# Designing an antibody against a barstar family protein

The target is a barstar family protein from Actinomycetota, possibly a single domain of it: MSRPERVPGPLRAVLLAVGAAGCTPRVVSGPASKAEFLDAVAEAFAFPPWFGRNYDALADCLADLSWLPGGRFALVWVGWERLRAADPAAFDVLQEILAAAVTADRLAVYLVDDPPG

The starting antibody Fv, numbered sequentially along each chain: VH: DVQLQESGPSLVKPSQTLSLTCSVTGDSITKRLWSWIRKFPGNRLEYMGYVGRRGRTNYNPSLKSRISITRDTSKNQYYLDLNSVTTEDTATYYCANSGLSYWGQGTLVTVSA VL: DIVLTQSPATLSVTPGNSVSLSCRASQSISNFLHWYQQKSHESPRLLIKAASSLDSGIPSRFSGSGSGTDFTLSINSVETEDFGMYFCQQMYSLPLTFGGGTKLEIK

Here is the predicted structure of the unmutated complex.
Amino acid sequence: MSRPERVPGPLRAVLLAVGAAGCTPRVVSGPASKAEFLDAVAEAFAFPPWFGRNYDALADCLADLSWLPGGRFALVWVGWERLRAADPAAFDVLQEILAAAVTADRLAVYLVDDPPG
Amino acid sequence: DVQLQESGPSLVKPSQTLSLTCSVTGDSITKRLWSWIRKFPGNRLEYMGYVGRRGRTNYNPSLKSRISITRDTSKNQYYLDLNSVTTEDTATYYCANSGLSYWGQGTLVTVSA
Amino acid sequence: DIVLTQSPATLSVTPGNSVSLSCRASQSISNFLHWYQQKSHESPRLLIKAASSLDSGIPSRFSGSGSGTDFTLSINSVETEDFGMYFCQQMYSLPLTFGGGTKLEIK
Repeated sequence: MSRPERVPGPLRAVLLAVGAAGCTPRVVSGPASKAEFLDAVAEAFAFPPWFGRNYDALADCLADLSWLPGGRFALVWVGWERLRAADPAAFDVLQEILAAAVTADRLAVYLVDDPPG
Repeated sequence: DVQLQESGPSLVKPSQTLSLTCSVTGDSITKRLWSWIRKFPGNRLEYMGYVGRRGRTNYNPSLKSRISITRDTSKNQYYLDLNSVTTEDTATYYCANSGLSYWGQGTLVTVSA
Repeated sequence: DIVLTQSPATLSVTPGNSVSLSCRASQSISNFLHWYQQKSHESPRLLIKAASSLDSGIPSRFSGSGSGTDFTLSINSVETEDFGMYFCQQMYSLPLTFGGGTKLEIK
């Protein structure tokens, strides 16, 4: 079954691979808190203004996406380590929500790892 | 293919609770948001509310004190309860996903003494 | 509540001609507007989402345009199966609301 996948960077390479797979990428870049993540995803996926900025609202919106064109989207999370370091509990809940939102026909989720140094 | 089918009584007396079932086939109800919509005589459509992925509900404020939307994931069904009905609740009731791309056939419910 | 006003209430057209149906919102709703078709004794069918994005399986003679408060559904070269009711619906603000509909009928 589908789940969020860790993928090696750089971001440009991930975007090319996502596009080659027929998905439209939606980038979330470096949020360091739950609130920043919710705002970043809402912007990246153009959530309606009634988005409640909480976990339940996020889960509902990612399962809906009816305000966007058809086809498959890829949520591409860059700098995910910042949130994990700052708020591990929020990171775990967000991972659970994102895993539940992944579907074969509508949404993929990728966490972009920094290239090894 | 996702298919939805409404079921329940076609006649309800004023002051009673209108209760409907939506049976979903072709996908798990845990994967989507599920809504109820009604169409009044005269072709006016009203969005009643939905139940979300994590079980939270969102209701039209005009119905908030009277409406309940619940689900039973083991039966792959979700439900509408509308309390204290009046003749003004006579309508065709539809179940649908929240994006309104899959609809049931609709069921006419008449509220009459 | 956001009110959606559809005009005209009834539109008579000869098959083969083109028509435009109007939906006007009581406030700006950006592009959060969907169009539905409902034929007699059928459930509504989604035609267009996000003002202009044609839903899967909908014929290309249907198109949508507009943003903000004024929206148009266009049907190029109307076919006999196109007659019925057309509704717009906004997704900008809760509660979600529908327009009053336009009946498209044979002239």

All structures and binding outcomes here come from computation, not experiment.

## The CDR-H2 and CDR-L2 loops

Trial 1 makes heavy-chain G52→R/R56→H. G52 grazes target D60, and R56 rests against target D56. With these edits, the predicted association deteriorates sharply. The model cannot place the variant reliably. Arginine may not fit where glycine sat, though the histidine could also be responsible.

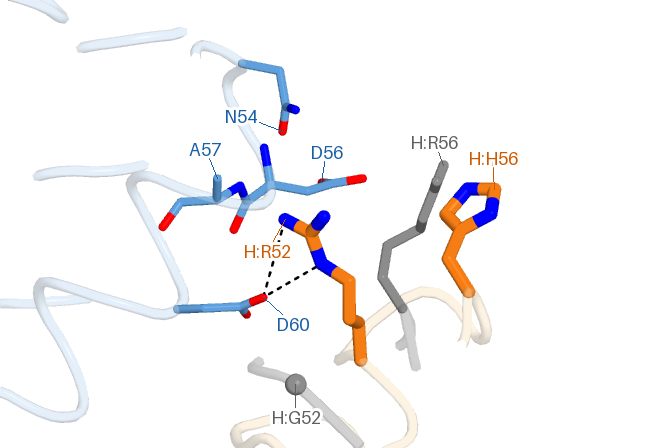
Heavy-chain G52→R/R56→H near target D56 and D60, with old side chains gray, new ones orange and target residues blue. Throughout, dashed lines are the polar contacts of just the one model drawn; a bond that most other predictions lack is treated as absent in the text.

Trial 2 makes light-chain A50→M/S53→D/L96→Y. A50 brushes target W67, S53 brushes target P69 and G70, and L96 has no lasting contact. Following these edits, the binder is predicted to bind about as strongly as before. M50 meets target W67, Y96 meets target W50, and heavy-chain Y50 hydrogen-bonds to target D60, while light-chain D53 lacks a steady partner. The added contacts bring no evident benefit, and the starting design stays.

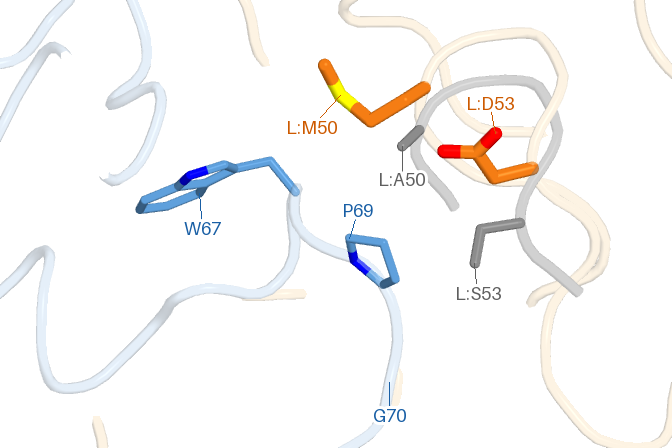
Light-chain A50→M/S53→D near target W67, P69 and G70.

Trial 3 makes heavy-chain L33→Q/R54→E. L33 lies against target D60 and A63, while R54 touches target A59 and forms a salt bridge with target D56. The variant's modelled interaction loses much of the starting design's strength. No dependable structure emerges. Glutamate would plausibly repel the aspartate that arginine attracts, and glutamine also makes a hydrophobic contact polar.

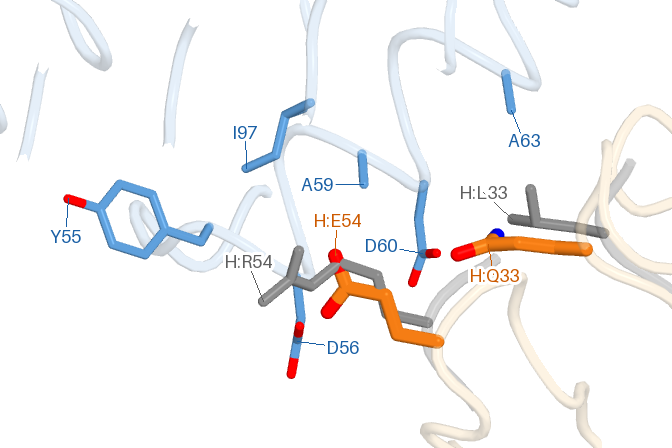
Heavy-chain L33→Q/R54→E overlaid on the earlier pose, near target D56, A59, D60 and A63.

Trial 4 makes heavy-chain R54→K/R56→K with light-chain S53→T. Both arginines contact target D56, and the serine skims target P69 and G70. The model suggests that these edits greatly loosen binding. The variant's placement is uncertain. Lysine preserves the charge, so arginine's flat, hydrogen-bonding guanidinium group may matter, although the threonine cannot be excluded.

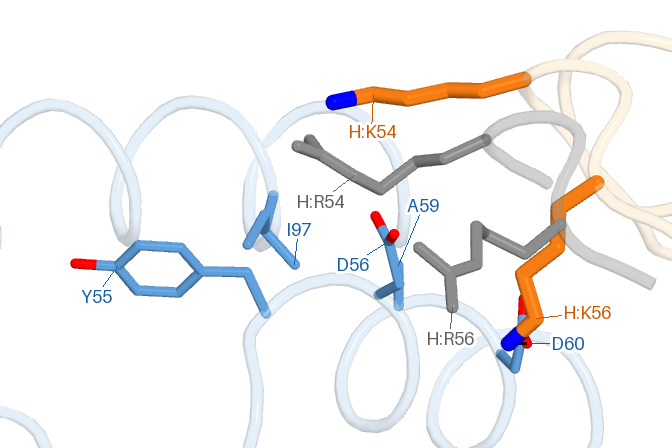
Heavy-chain R54→K/R56→K near target Y55, D56, A59 and D60.

## The target's aromatic patch and acidic helix

Trial 5 makes light-chain F32→V/M91→F. F32 covers target P48, P49 and W67. M91 touches target S66 and W67, and its backbone hydrogen-bonds to target W50. With these edits installed, the binder is expected to prove inferior. V32 retains only target W67, and F91 touches target W50, D64 and W67 without the backbone bond. Light-chain S53 gains a hydrogen bond to the target G70 backbone, but heavy-chain R56 leaves target D56. Valine is probably too short to cover the prolines.

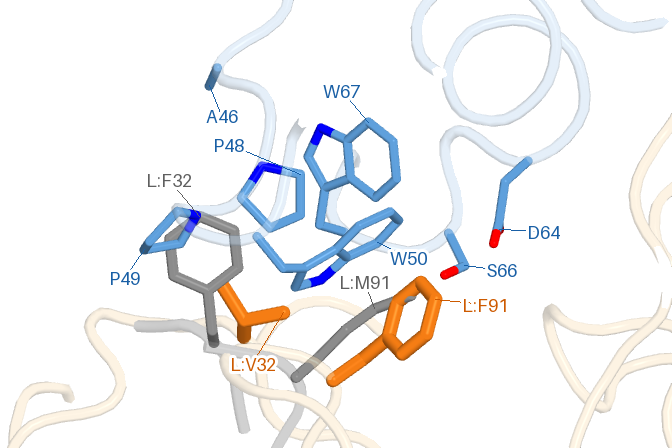
Light-chain F32→V/M91→F near target P48, P49, W50 and W67.

Trial 6 makes heavy-chain L33→R/R53→F. L33 contacts target D60 and A63. R53 touches target A59, A63 and A100, with hydrogen bonds from its own backbone to D60 and to the backbone of A100. If you make these edits, predicted binding goes down. R33 gains a salt bridge to target D64, and F53 keeps the arginine's contacts except the A100 hydrogen bond. However, heavy-chain R54 loses packing against target D56, as does light-chain M91 against target W67. These losses may outweigh the new salt bridge.

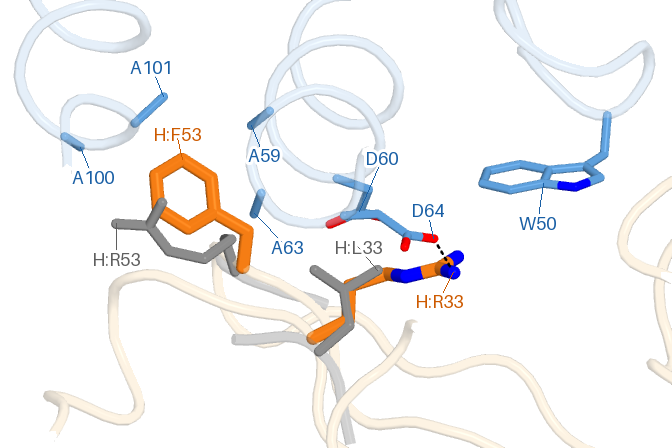
Heavy-chain L33→R/R53→F near target A59, D60, A63, D64 and A100.

Trial 7 makes light-chain F32→L/Y92→Q. F32 spans target P48, P49 and W67, and Y92 leans on P49. With these edits, the modelled association deteriorates severely. No trustworthy complex results. Aromatic faces pack well against proline rings, so removing both aromatics is a plausible cause.

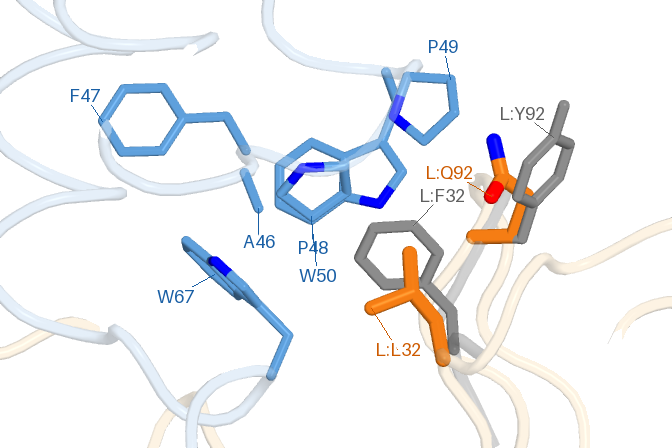
Light-chain F32→L/Y92→Q overlaid on the earlier pose, near target P48, P49 and W67.

Trial 8 makes heavy-chain R56→Y with light-chain L94→Y, replacing residues that touch target D56 and W50, respectively. Following these edits, the binder is predicted to bind far more weakly. Its position on the target is unresolved. Lost positive charge near the aspartate, or extra bulk beside the tryptophan, could be responsible.

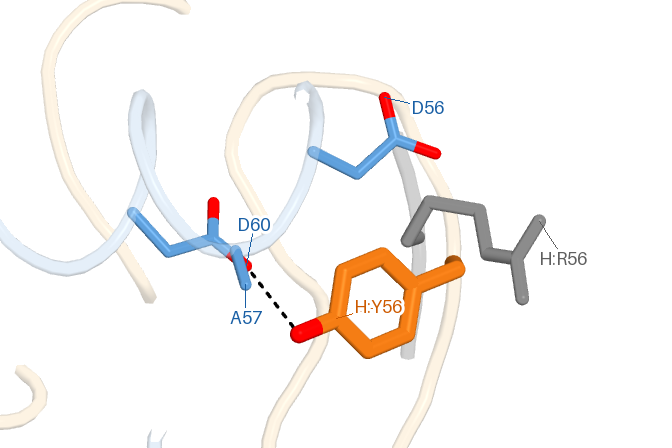
Heavy-chain R56→Y near target D56, A57 and D60.

Trial 9 makes heavy-chain R56→K with light-chain F32→Y. The arginine touches target D56, and the phenylalanine covers target P48, P49 and W67. This variant's computed interaction gains strength over the starting design, and both edits are carried forward. K56 and Y32 preserve those contacts, and Y32 adds a hydrogen bond to the target A46 backbone. The hydroxyl is a likely contributor, though it is not tested alone. Lysine's acceptance here also shifts suspicion in trial 4 toward the other edits.

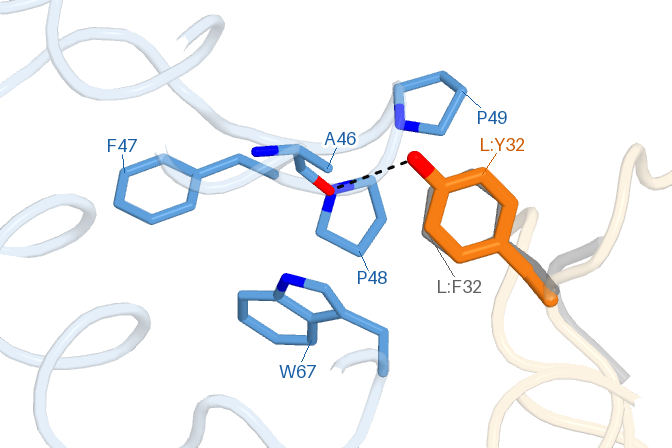
Light-chain F32→Y near target A46, P48, P49 and W67.

## The rim of the interface

Trial 10 makes heavy-chain R53→Q with light-chain Y92→F/S93→L. R53 touches target A59, A63 and A100, and its backbone bonds to target D60. Y92 rests on target P49, and S93 grazes target W50. The modelled complex suggests that these edits tighten binding over the best design so far, and all are kept. Q53 gives up only target A100, F92 and L93 both meet target P49, and heavy-chain R54 now reaches target I97. Fuller hydrophobic cover of the proline may help, but the credit cannot be divided.

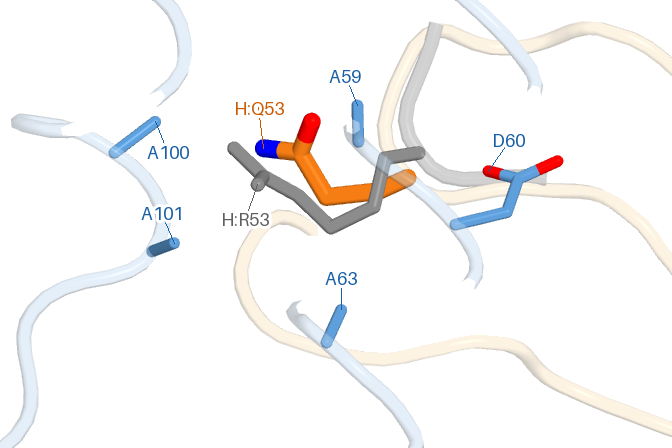
Heavy-chain R53→Q near target A59, D60, A63 and A100.

Trial 11 makes heavy-chain S101→A with light-chain S53→I. S101 has no persistent target contact, and S53 now lies against target P69. With these edits installed, the binder is predicted to be superior, and it becomes the best design so far. I53 offers the proline a larger nonpolar surface, while A101 remains out of contact. Elsewhere, heavy-chain R32 forms a salt bridge with target D105, heavy-chain Y50 hydrogen-bonds to target D60, and heavy-chain S98 to the target A63 backbone. These gains suggest a small reseating that either edit could cause.

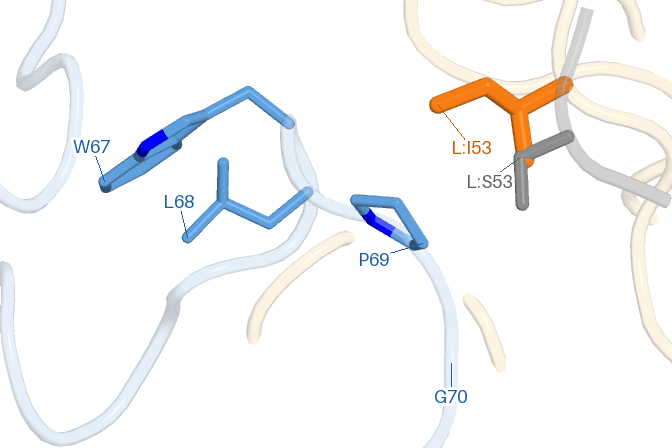
Light-chain S53→I near target W67, L68, P69 and G70.

## The CDR-L1 and CDR-L3 loops

Trial 12 makes light-chain Y32→G/L94→Y. Y32 covers target P48, P49 and W67 and hydrogen-bonds to the backbones of target A46 and F47. L94 touches target W50. If you make these edits, expected binding goes down steeply. Y94 still meets the tryptophan, but G32 holds nothing. Light-chain M91 also loses target W67, and light-chain F92 loses its backbone bond to target W50. The missing ring probably supported its neighbors, although L94→Y also appears in trial 8 and may contribute.

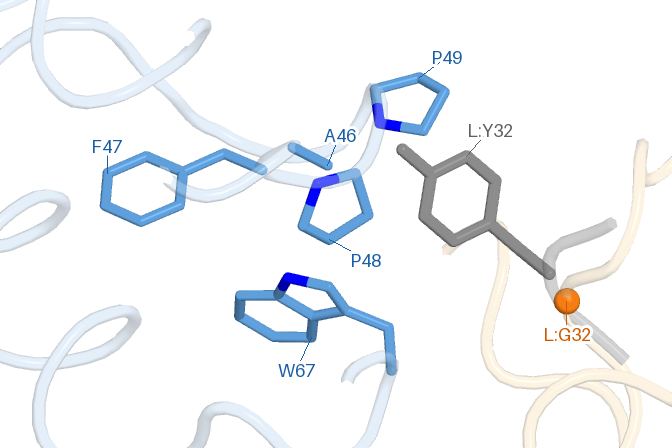
Light-chain Y32→G near target A46, F47, P48, P49 and W67.

Trial 13 makes heavy-chain S98→R with light-chain M91→I/L94→E. S98 touches target D64 and bonds to the target A63 backbone. M91 contacts target W67 and bonds through its backbone to target W50, which L94 also touches. With these edits, the predicted association deteriorates. I91 and E94 preserve the contacts, while R98 trades the A63 bond for a salt bridge to target D64 and contact with target W50. That trade may be unfavorable, or glutamate may be costly to desolvate against tryptophan.

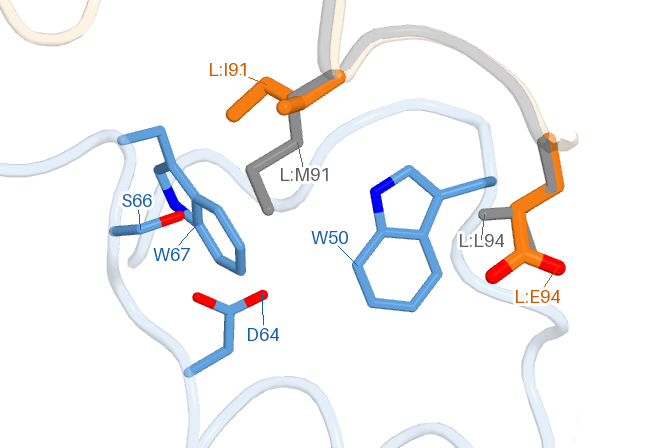
Light-chain M91→I/L94→E near target W50, D64, S66 and W67.

Trial 14 makes light-chain L94→E/P95→S. L94 sits against target W50, while P95 makes no regular target contact. Following these edits, the binder is expected to bind much more weakly. The model finds no convincing arrangement. Removing proline may relax the loop, compounding the cost of a charge beside the tryptophan.

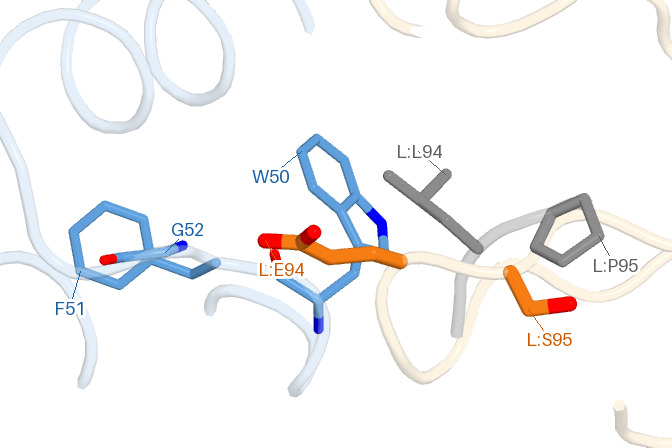
Light-chain L94→E/P95→S overlaid on the earlier pose, near target W50, F51 and G52.

Trial 15 makes light-chain I29→V/M91→I. I29 has no stable target contact, while M91 touches target W67 and makes its backbone bond to target W50. This variant's computed interaction roughly keeps the strength of the best design so far, and the edits are not adopted. V29 stays out of contact, and I91 keeps methionine's partners. Light-chain Y32 adds packing against target F47, and light-chain H34 hydrogen-bonds to target S66, without clear benefit. Isoleucine seems tolerated, pointing to the other edits in trial 13.

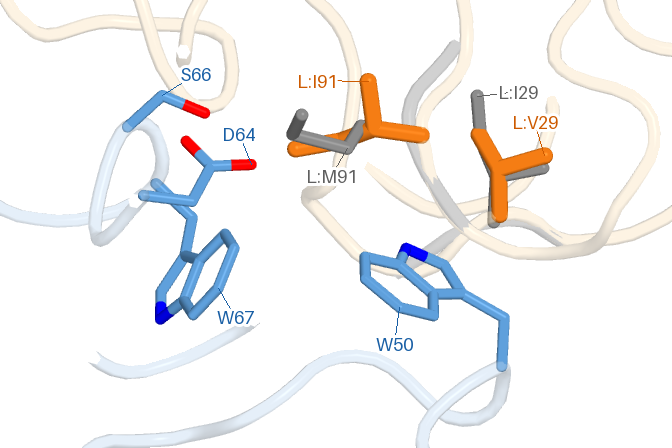
Light-chain M91→I/I29→V near target W50, S66 and W67.

## Around target D60, P69 and P49

Trial 16 makes heavy-chain Y50→N with light-chain I53→L. Y50 hydrogen-bonds to target D60, and I53 rests on target P69. The model suggests that these edits loosen binding. L53 still meets the proline, but N50 has no steady partner. Asparagine is probably too short to reach the aspartate, though leucine's different shape may also count.

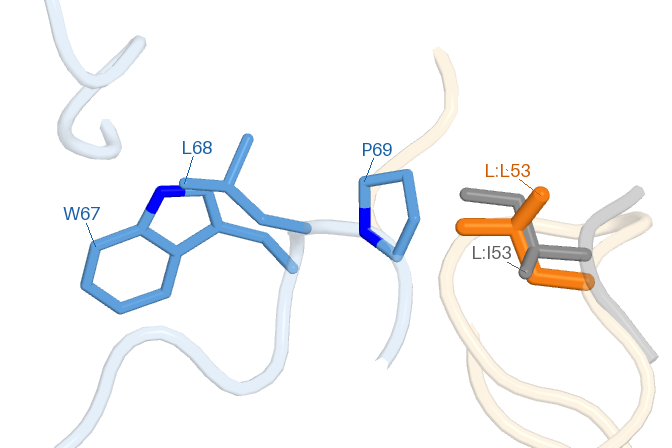
Light-chain I53→L near target W67, L68 and P69.

Trial 17 makes heavy-chain G52→S with light-chain I53→V. G52 lies just within reach of target D60, and I53 contacts target P69. With these edits installed, the binder is predicted to be far inferior. Both new residues keep those contacts. Yet heavy-chain Q53 exchanges its backbone bond to target D60 for a bond to the target A59 backbone, and heavy-chain R54 loses target A59 and I97. Together with trial 1, this suggests that the loop needs glycine's small size or backbone freedom, although neither trial isolates it.

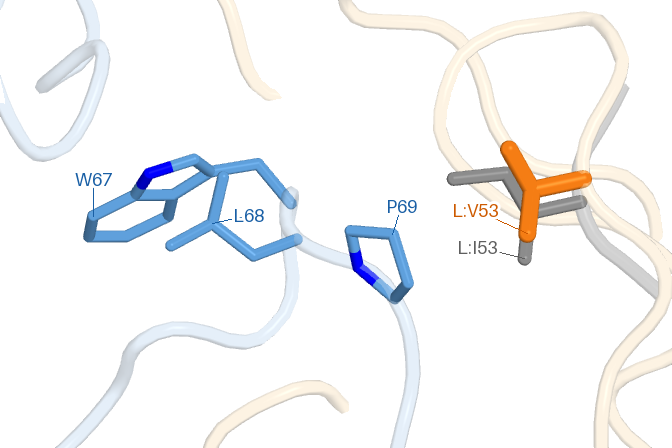
Light-chain I53→V near target W67, L68 and P69.

Trial 18 makes heavy-chain K31→F with light-chain F92→Y. K31 brushes target A63 and V102, while F92 rests on target P49 and shares a backbone hydrogen bond with target W50. If you make these edits, predicted binding goes down. Y92 preserves both contacts, and F31 only skims target A63 and A100. The contacts do not explain the decline.

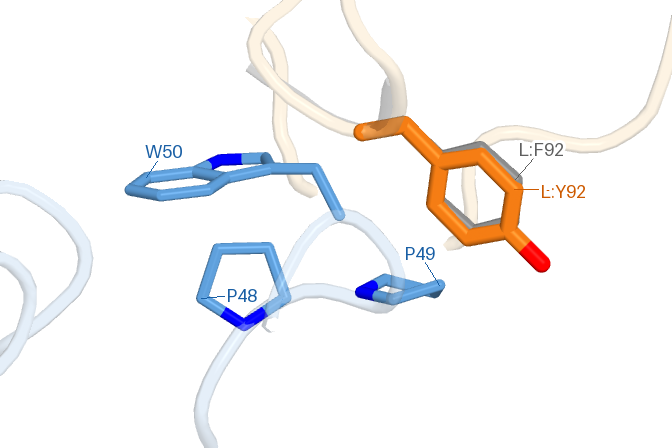
Light-chain F92→Y near target P48, P49 and W50.

## The whole interface

The best design overall comes from trial 11 and carries heavy-chain R53→Q/R56→K/S101→A and light-chain F32→Y/S53→I/Y92→F/S93→L. Its interface is modelled with confidence, and it is predicted to bind far better than the start.

Its sequence: VH: DVQLQESGPSLVKPSQTLSLTCSVTGDSITKRLWSWIRKFPGNRLEYMGYVGQRGKTNYNPSLKSRISITRDTSKNQYYLDLNSVTTEDTATYYCANSGLAYWGQGTLVTVSA VL: DIVLTQSPATLSVTPGNSVSLSCRASQSISNYLHWYQQKSHESPRLLIKAASILDSGIPSRFSGSGSGTDFTLSINSVETEDFGMYFCQQMFLLPLTFGGGTKLEIK

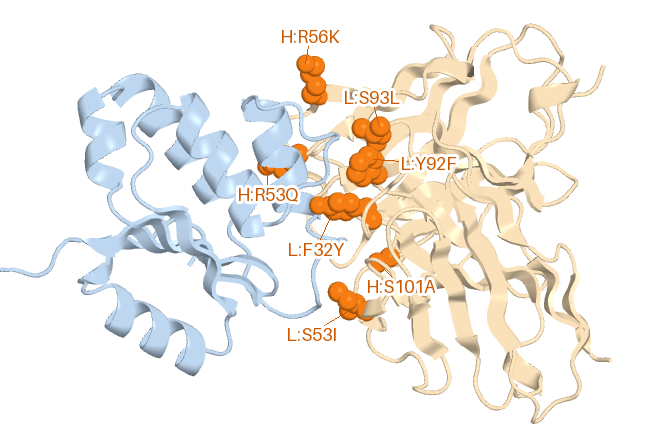
The final complex, with the target pale blue, the binder pale orange and side chains that differ from the start as orange spheres.

The predictions favor a light chain that covers the target's prolines and tryptophans. Light-chain Y32 is central, with its ring against target P48, P49 and W67 and hydrogen bonds to the adjacent backbone. Hydrophobic light-chain residues complete the cover: F92 and L93 at target P49, L94 at target W50, methionine or isoleucine at position 91 beside target W67, and I53 at target P69.

On the heavy chain, they favor charged and polar partners for the aspartates: R54 and a positive residue at position 56 for target D56, Y50 for target D60, S98 and the G99 backbone for target D64, and R32 for target D105. Heavy-chain L33 and Q53 supply packing around target A63.

The predictions discourage enlarging heavy-chain G52, replacing heavy-chain R54, removing the ring at light-chain 32, and putting glutamate or tyrosine at light-chain 94. Added arginines at heavy-chain 33 or 98 form salt bridges, yet occur in variants predicted to be weaker. Because every trial combines edits, these preferences for single positions remain inferences.